Reshaping a minibinder for a Clostridium nucleotidyltransferase

The target is a nucleotidyltransferase domain-containing protein from an unclassified Clostridium, possibly just one domain of it. Its site combines a helical surface, an exposed strand and nearby loops.

Target sequence: MCELIPLKLADGTSINVSEYKISKLKRYLEIFPLIKSVDKVILFASALESRCREDSDIDFLFFYNDRKQFHHDMSYVLPNYFPESCYDDKLRFPTGSTSMSGAFADAQTKGVVIYKTPMKP

The starting binder, 69 residues long: MDREEKRVTFTLPDGSRPVVIMTATDYGDERPMYLIHLPRLPKKELAEAFRAIFAWVDDVDRRKAEAAQ

Predicted starting complex, target first:
């Protein structure tokens, strides 16, 4: 069991997340904008649930704008920004030609969009 | 089953058995997405593991595209 506490998102809204994961989630929110190929990130599963434990994983579903750029960013850019505290987490992303609407529908029933690439200024 | 897994391993300097430091799983038709477990690694080793994983992901995607033809 865990307490769910508010995490403020960049768009000014707040979501309730695991007390055990909020510090790490804040760090991820600082990192996602640095990865230009990421379109959207959905948080789901135990980090959103009062049944969470301190040793629970964080589950992310990534959507991307350009598949080759995403593979490059995950290989050559993202590791430069992970603090040492960003471990034991799970990253998910769609396979090749898999429909984004299917994965998006699953995430909408079980998750919360925590990052969306900003519109151009 | 169509499940496939990539394990990235590290061999200790004393030549002991390899230690698995990162895995990625392609769930095949049942779950059309990859899952990557993030290990507790320093930045250099983490970057190397990601490169190995995404080289494998590219290979899986290529094999799937060839099979669909």
């Amino acid at each position: 069991m865990c307490e769910l506490i508010p995490l403020k998102l960049a768009d000014g809204t707040s979501i309730n997340v695991s007390e055990y994961k909020i510090s790490k989630l804040k760090r991820y929110l600082e990192i996602f904008p640095l990865i230009k190929s990421v379109d959207k990130v959905i948080l789901f599963a135990s980090a959103l649930e009062s049944r969470c434990r301190e040793d629970s994983d964080i589950d992310f579903l990534f959507f991307y704008n350009d598949r080759k750029q995403f593979h490059h960013d995950m290989s050559y850019v993202l590791p430069n920004y992970f603090p040492e505290s960003c471990y034991d987490d799970k990253l998910r992303f769609p396979t090749g030609s898999t429909s984004m609407s299917g994965a998006f529908a699953d995430a909408q029933t079980k998750g919360v969009v925590i990052y969306k690439t900003p519109m151009k200024p | 089953m169509d499940r496939e897994e990539k394990r990235v391993t590290f061999t200790l300097p004393d030549g002991s058995r390899p230690v698995v430091i990162m895995t990625a799983t392609d769930y095949g038709d049942e779950r059309p997405m990859y899952l990557i477990h993030l290990p507790r690694l320093p930045k250099k080793e983490l970057a190397e593991a990601f490169r190995a994983i995404f080289a494998w992901v590219d290979d899986v995607d290529r094999r799937k595209a060839e099979a669909a033809q």

The binder's third strand pairs with the target's strand around L91 and F93, while its helix lies across the target's H71, M74 and P79. Every structure and binding effect here comes from computation, not experiment. Each mutant is built on, and compared with, the best design so far: the working design. Replacements are always in the binder.

1. F54Y with V57L lowers predicted affinity. Both original helix residues rest against the target's H71 and F93, and F54 also reaches M74. An added hydroxyl and a longer branch may crowd this patch, but the mutant cannot be placed reliably.

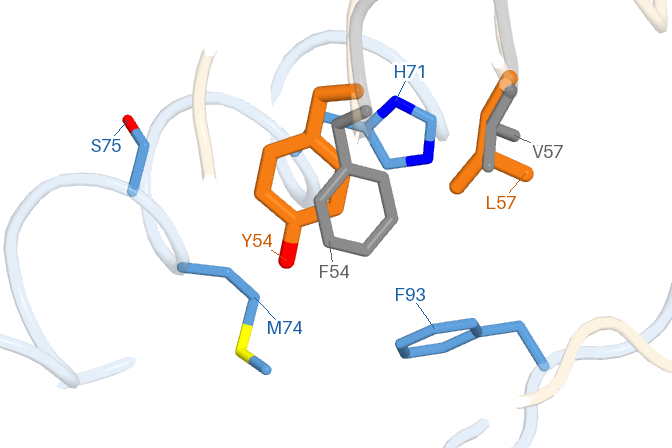
F54Y and V57L near H71, M74 and F93, with old side chains gray, new ones orange and target residues blue. Each close-up shows one of several predicted models, with close polar atoms joined by dashes; the discussion ignores those that don't recur across predictions.

2. With P32A and R40K, computed binding holds steady. Alanine keeps the backbone pairing with target T95, while lysine gives up R40's salt bridge to target D88. That bridge looks dispensable, though a new one between binder D58 and target R67 may compensate.

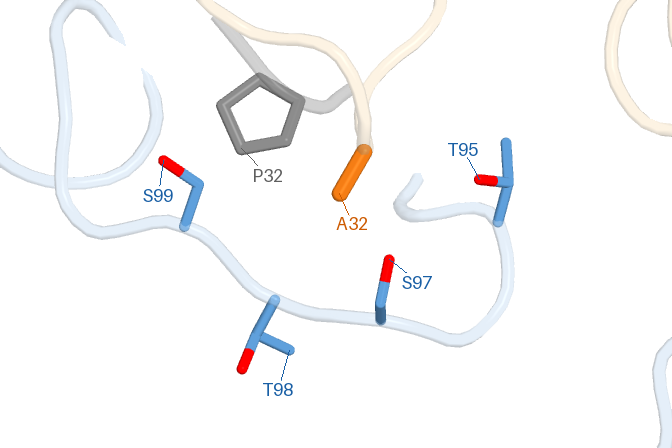
P32A beside target T95, S97, T98 and S99.

3. L35F, F50D and F54K make the binder far less likely to bind, by the model. No dependable pose emerges. F50 and F54 cover greasy target residues, including M74, L91 and F93, where burying charges would probably be costly. L35F's share is unknown.

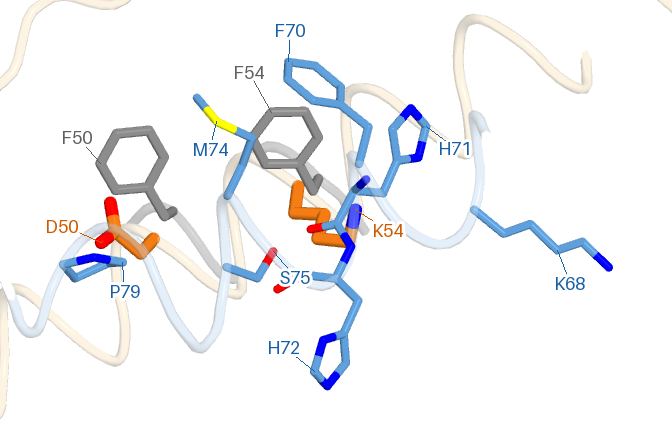
F50D and F54K laid onto the earlier pose, near target H71, M74 and P79.

4. L35R plus R51K leaves predicted affinity about the same. Arginine lies along the target's K90 and R92 as leucine did, despite the like charge, perhaps because its long stem supplies similar contact. K51 retains target Y76 but loses S75.

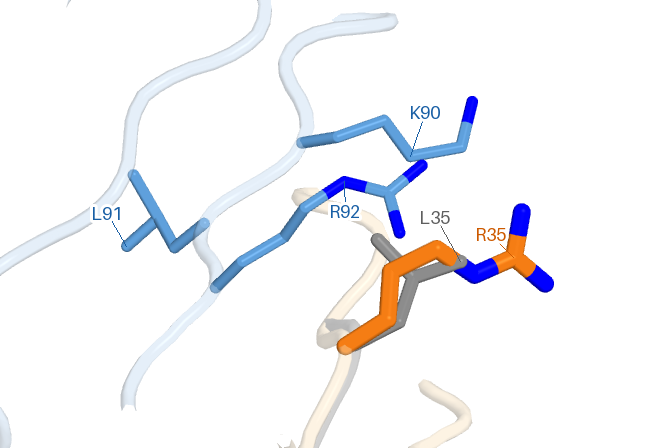
L35R next to target K90, L91 and R92.

5. F50Y and V57T are expected to hurt. Each introduces a hydroxyl at a largely nonpolar contact, F50's with target M74, P79, F82 and L91, and V57's with H71 and F93. Unpaired hydroxyls could be the problem, although the pose is too uncertain to tell.

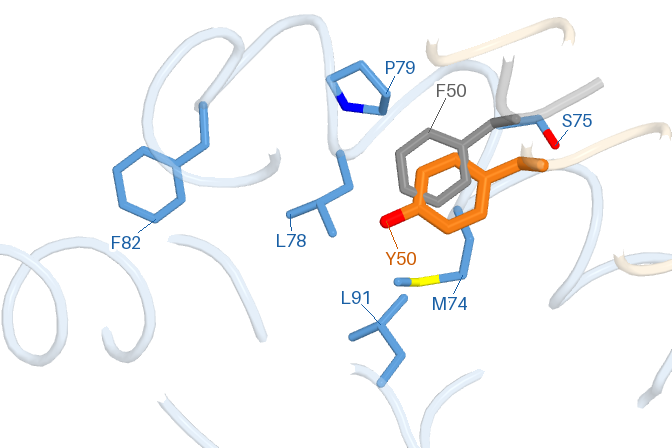
F50Y among target M74, P79, F82 and L91.

6. For L38Y with R40A, computed binding is essentially unchanged. Tyrosine keeps leucine's contacts with target F82, D89 and L91, and trades its backbone hydrogen bonds for a bond to target Y28. Alanine drops the D88 salt bridge, again suggesting that this loop is adaptable.

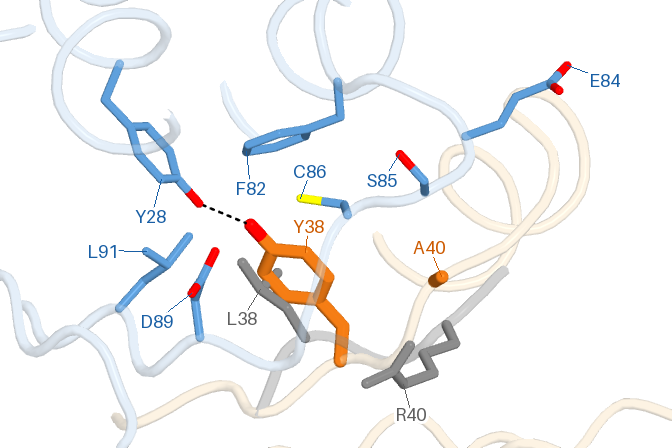
L38Y and R40A with target Y28, F82, D89 and L91.

7. D2E, P32R and H37Q give a much higher predicted affinity. R32 preserves the backbone pairing with target T95 and also settles against that residue. Q37 contacts target K90 as histidine did, and position 2 stays clear of the interface. Binder L46 gains target Y87, and F50 exchanges F82 for L78. R32 is a plausible contributor, but no replacement is isolated. All three enter the working design.

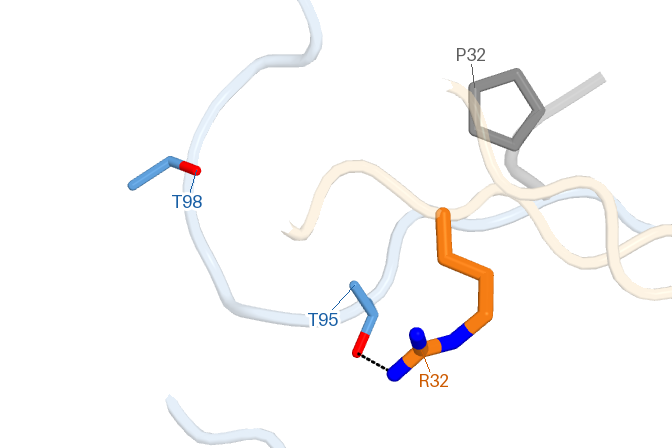
P32R alongside target T95 and T98.

8. Computed binding goes down sharply with I36P and A52R. Proline has no backbone NH, and I36's pairing with target L91 disappears along with its F93 contact. The binder shifts, pulling R32 away from target T95. Position 52 has no stable target contact before or after, so any effect of A52R would presumably be indirect.

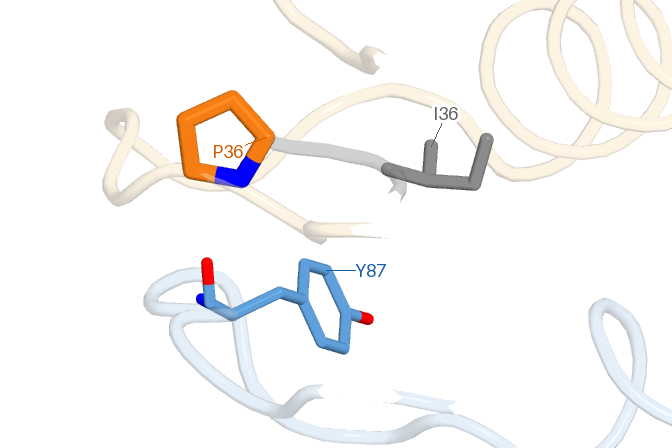
I36P near target Y87, with the old binder laid onto the new pose.

9. E30G with V57A is expected to make little difference. E30 only grazes target T95, so glycine has little to lose. Alanine withdraws from target F93 and merely brushes H71, suggesting that valine's bulk is not essential. The working design stays as it is.

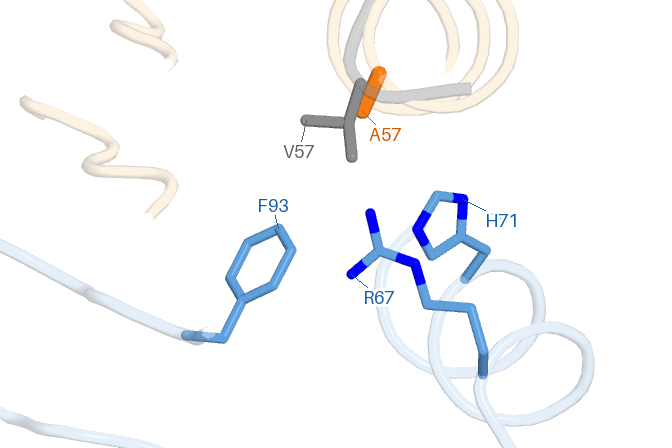
V57A facing target R67, H71 and F93.

10. Predicted affinity is far lower for K43Q with F54H. K43 touches target N80, while F54 nestles among F70, H71, M74 and F93. Histidine's smaller, more polar ring may suit that hollow poorly, but there is no trustworthy pose to confirm it.

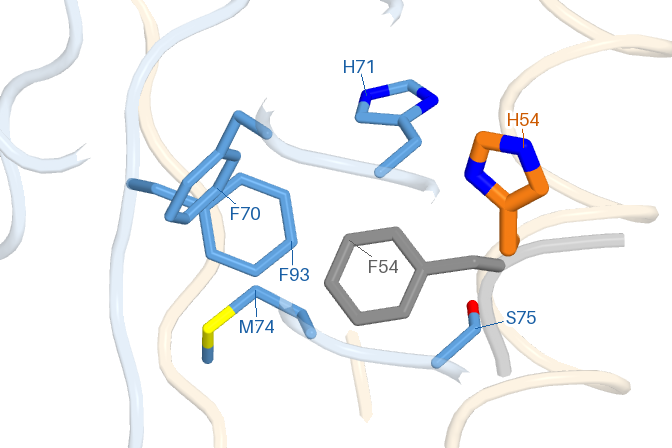
F54H laid onto the earlier pose, amid target F70, H71, M74 and F93.

11. By the model, E30D and F50N leave the binder less likely to bind. Position 30 remains peripheral. N50 reaches target S75 and P79 but loses phenylalanine's contacts with M74, L78 and L91, and that lost hydrophobic coverage is the likelier cause.

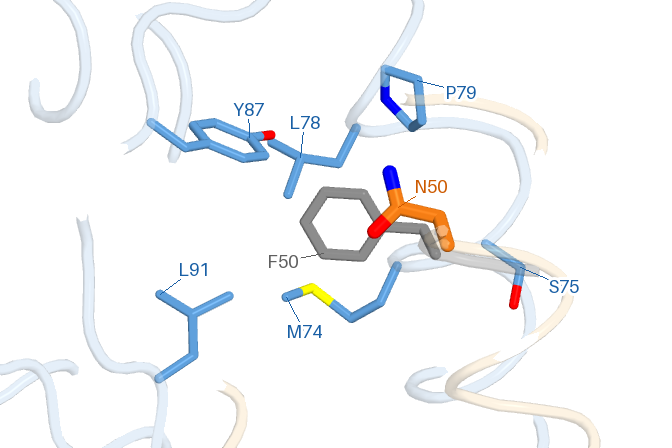
F50N near target M74, S75, L78, P79 and L91.

12. With R40I and R51M, computed binding goes down. I40 still touches target D88 but loses the salt bridge and Y87, while M51 keeps Y76 and loses S75. Earlier mutants shed that bridge and S75 without penalty, so these contacts do not fully explain the drop.

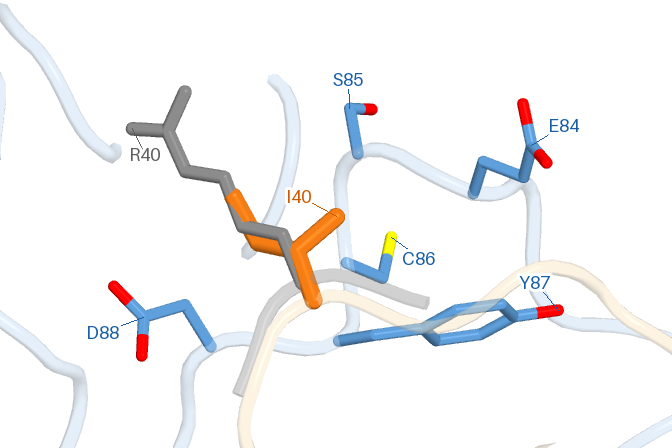
R40I beside target Y87 and D88.

13. Y27L, P39M and R40K keep predicted affinity roughly level. Position 27 moves from target M100 and A103 to F104, swapping one nonpolar contact for another. M39 stays marginal, like proline, and K40 holds target Y87 without bridging to D88.

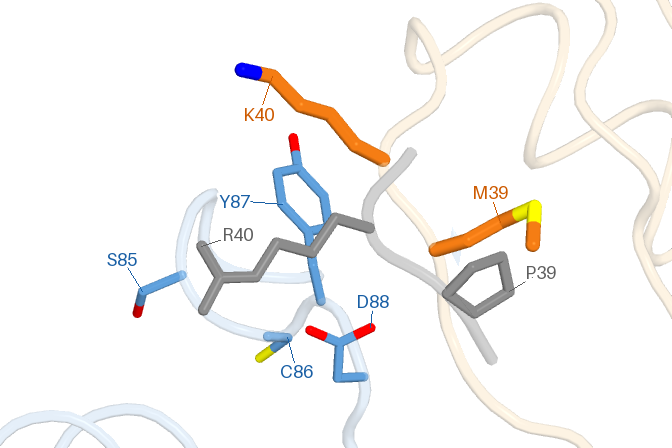
R40K and P39M along target S85, C86, Y87 and D88.

14. R32M, F50H and D61W are expected to hurt badly. They remove the arginine against target T95, the phenylalanine over M74 and L91, and the aspartate that pairs with R67 and T95. Any could matter, and the mutant yields no credible pose.

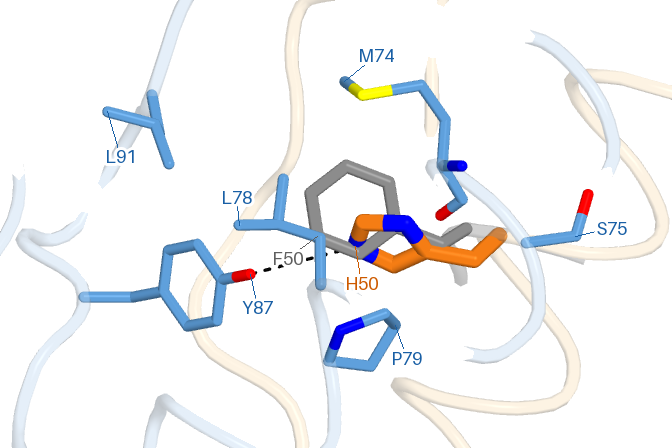
F50H surrounded by target M74, L78, P79 and L91.

15. Q37V, L41F and F50I send computed binding steeply down. I50 keeps target L78 and P79 but loses M74 and L91, so hydrophobicity alone may not replace a flat ring's reach. The binder also shifts: position 37 moves from target K90 to C86, F41 finds no lasting partner, and R32 leaves T95.

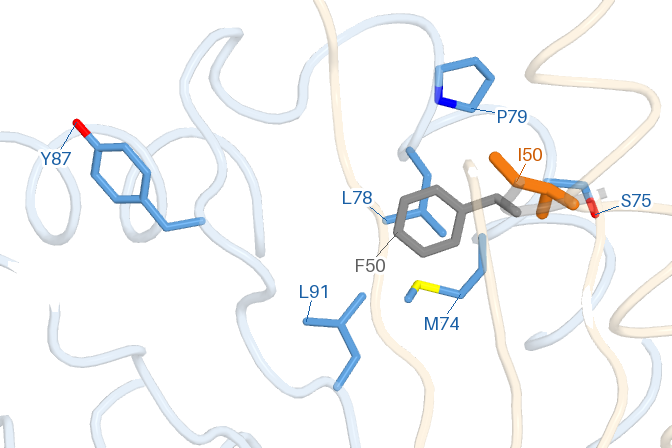
F50I with target M74, L78, P79 and L91.

16. With E30G and I36P, predicted affinity is higher. Position 30 still just skims target T95. Proline again forfeits the L91 pairing, but now keeps F93, while binder R31, L38 and L46 gain target F104, C86 and P83. The contrast with mutant 8 suggests that proline's effect depends on its companion replacement; nearby glycine may let the strand adjust. Both replacements join the working design.

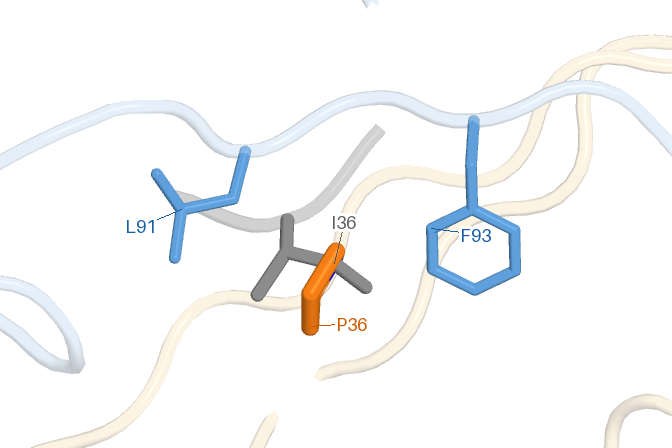
I36P beside target L91 and F93.

17. D29G with V57A makes the binder more likely to bind, by the model. Position 29 stays off the target, and A57 contacts target F93 as valine did. Binder I53 gains F93 and K43 gains target P83, while P36 loses F93 and F50 loses M74. A looser loop and smaller side chain may let the helix reseat, though the contacts offer no clear explanation. Both are kept.

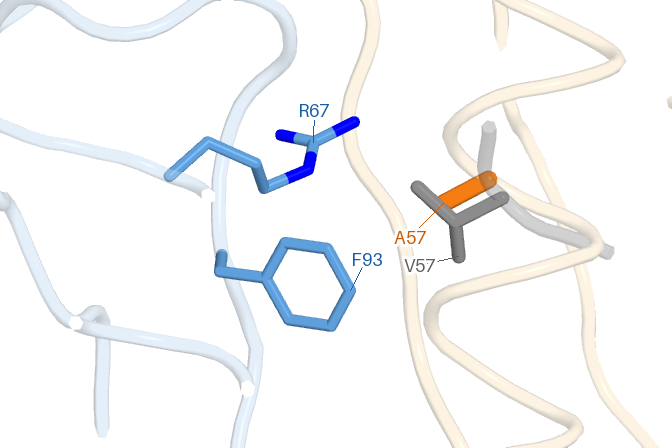
V57A near target R67 and F93.

The best design overall carries D2E, D29G, E30G, P32R, I36P, H37Q and V57A. Its predicted affinity is far higher than the starting binder's, and its interface is modelled with confidence.

Final sequence: MEREEKRVTFTLPDGSRPVVIMTATDYGGGRRMYLPQLPRLPKKELAEAFRAIFAWADDVDRRKAEAAQ

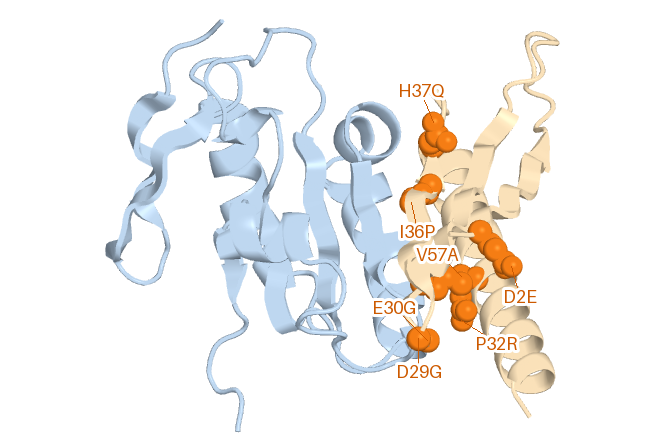
The final complex, with the target pale blue, the binder pale orange and side chains that differ from the start as orange spheres.

For this target, the predictions favor a paired strand beside a hydrophobic helix face. Binder R32 and Y34 make backbone bonds to target T95 and F93, with M33 and L35 lying against R92. On the helix, F54 fills the hollow formed by target F70, H71, M74 and F93, F50 ends up against S75 and C86, and L46 covers P79, P83 and Y87. Acidic D58 and D61 complement target R67.

They also favor keeping phenylalanine at binder positions 50 and 54. Every mutant replacing either has lower predicted affinity, though always alongside other replacements, so charged, polar or smaller side chains are best avoided there, as is anything that pulls the strand off target T95. Alanine suffices at 57, and position 40 need not form a salt bridge. Glycines at 29 and 30 and proline at 36 are favored in combination, with no evidence that any helps alone.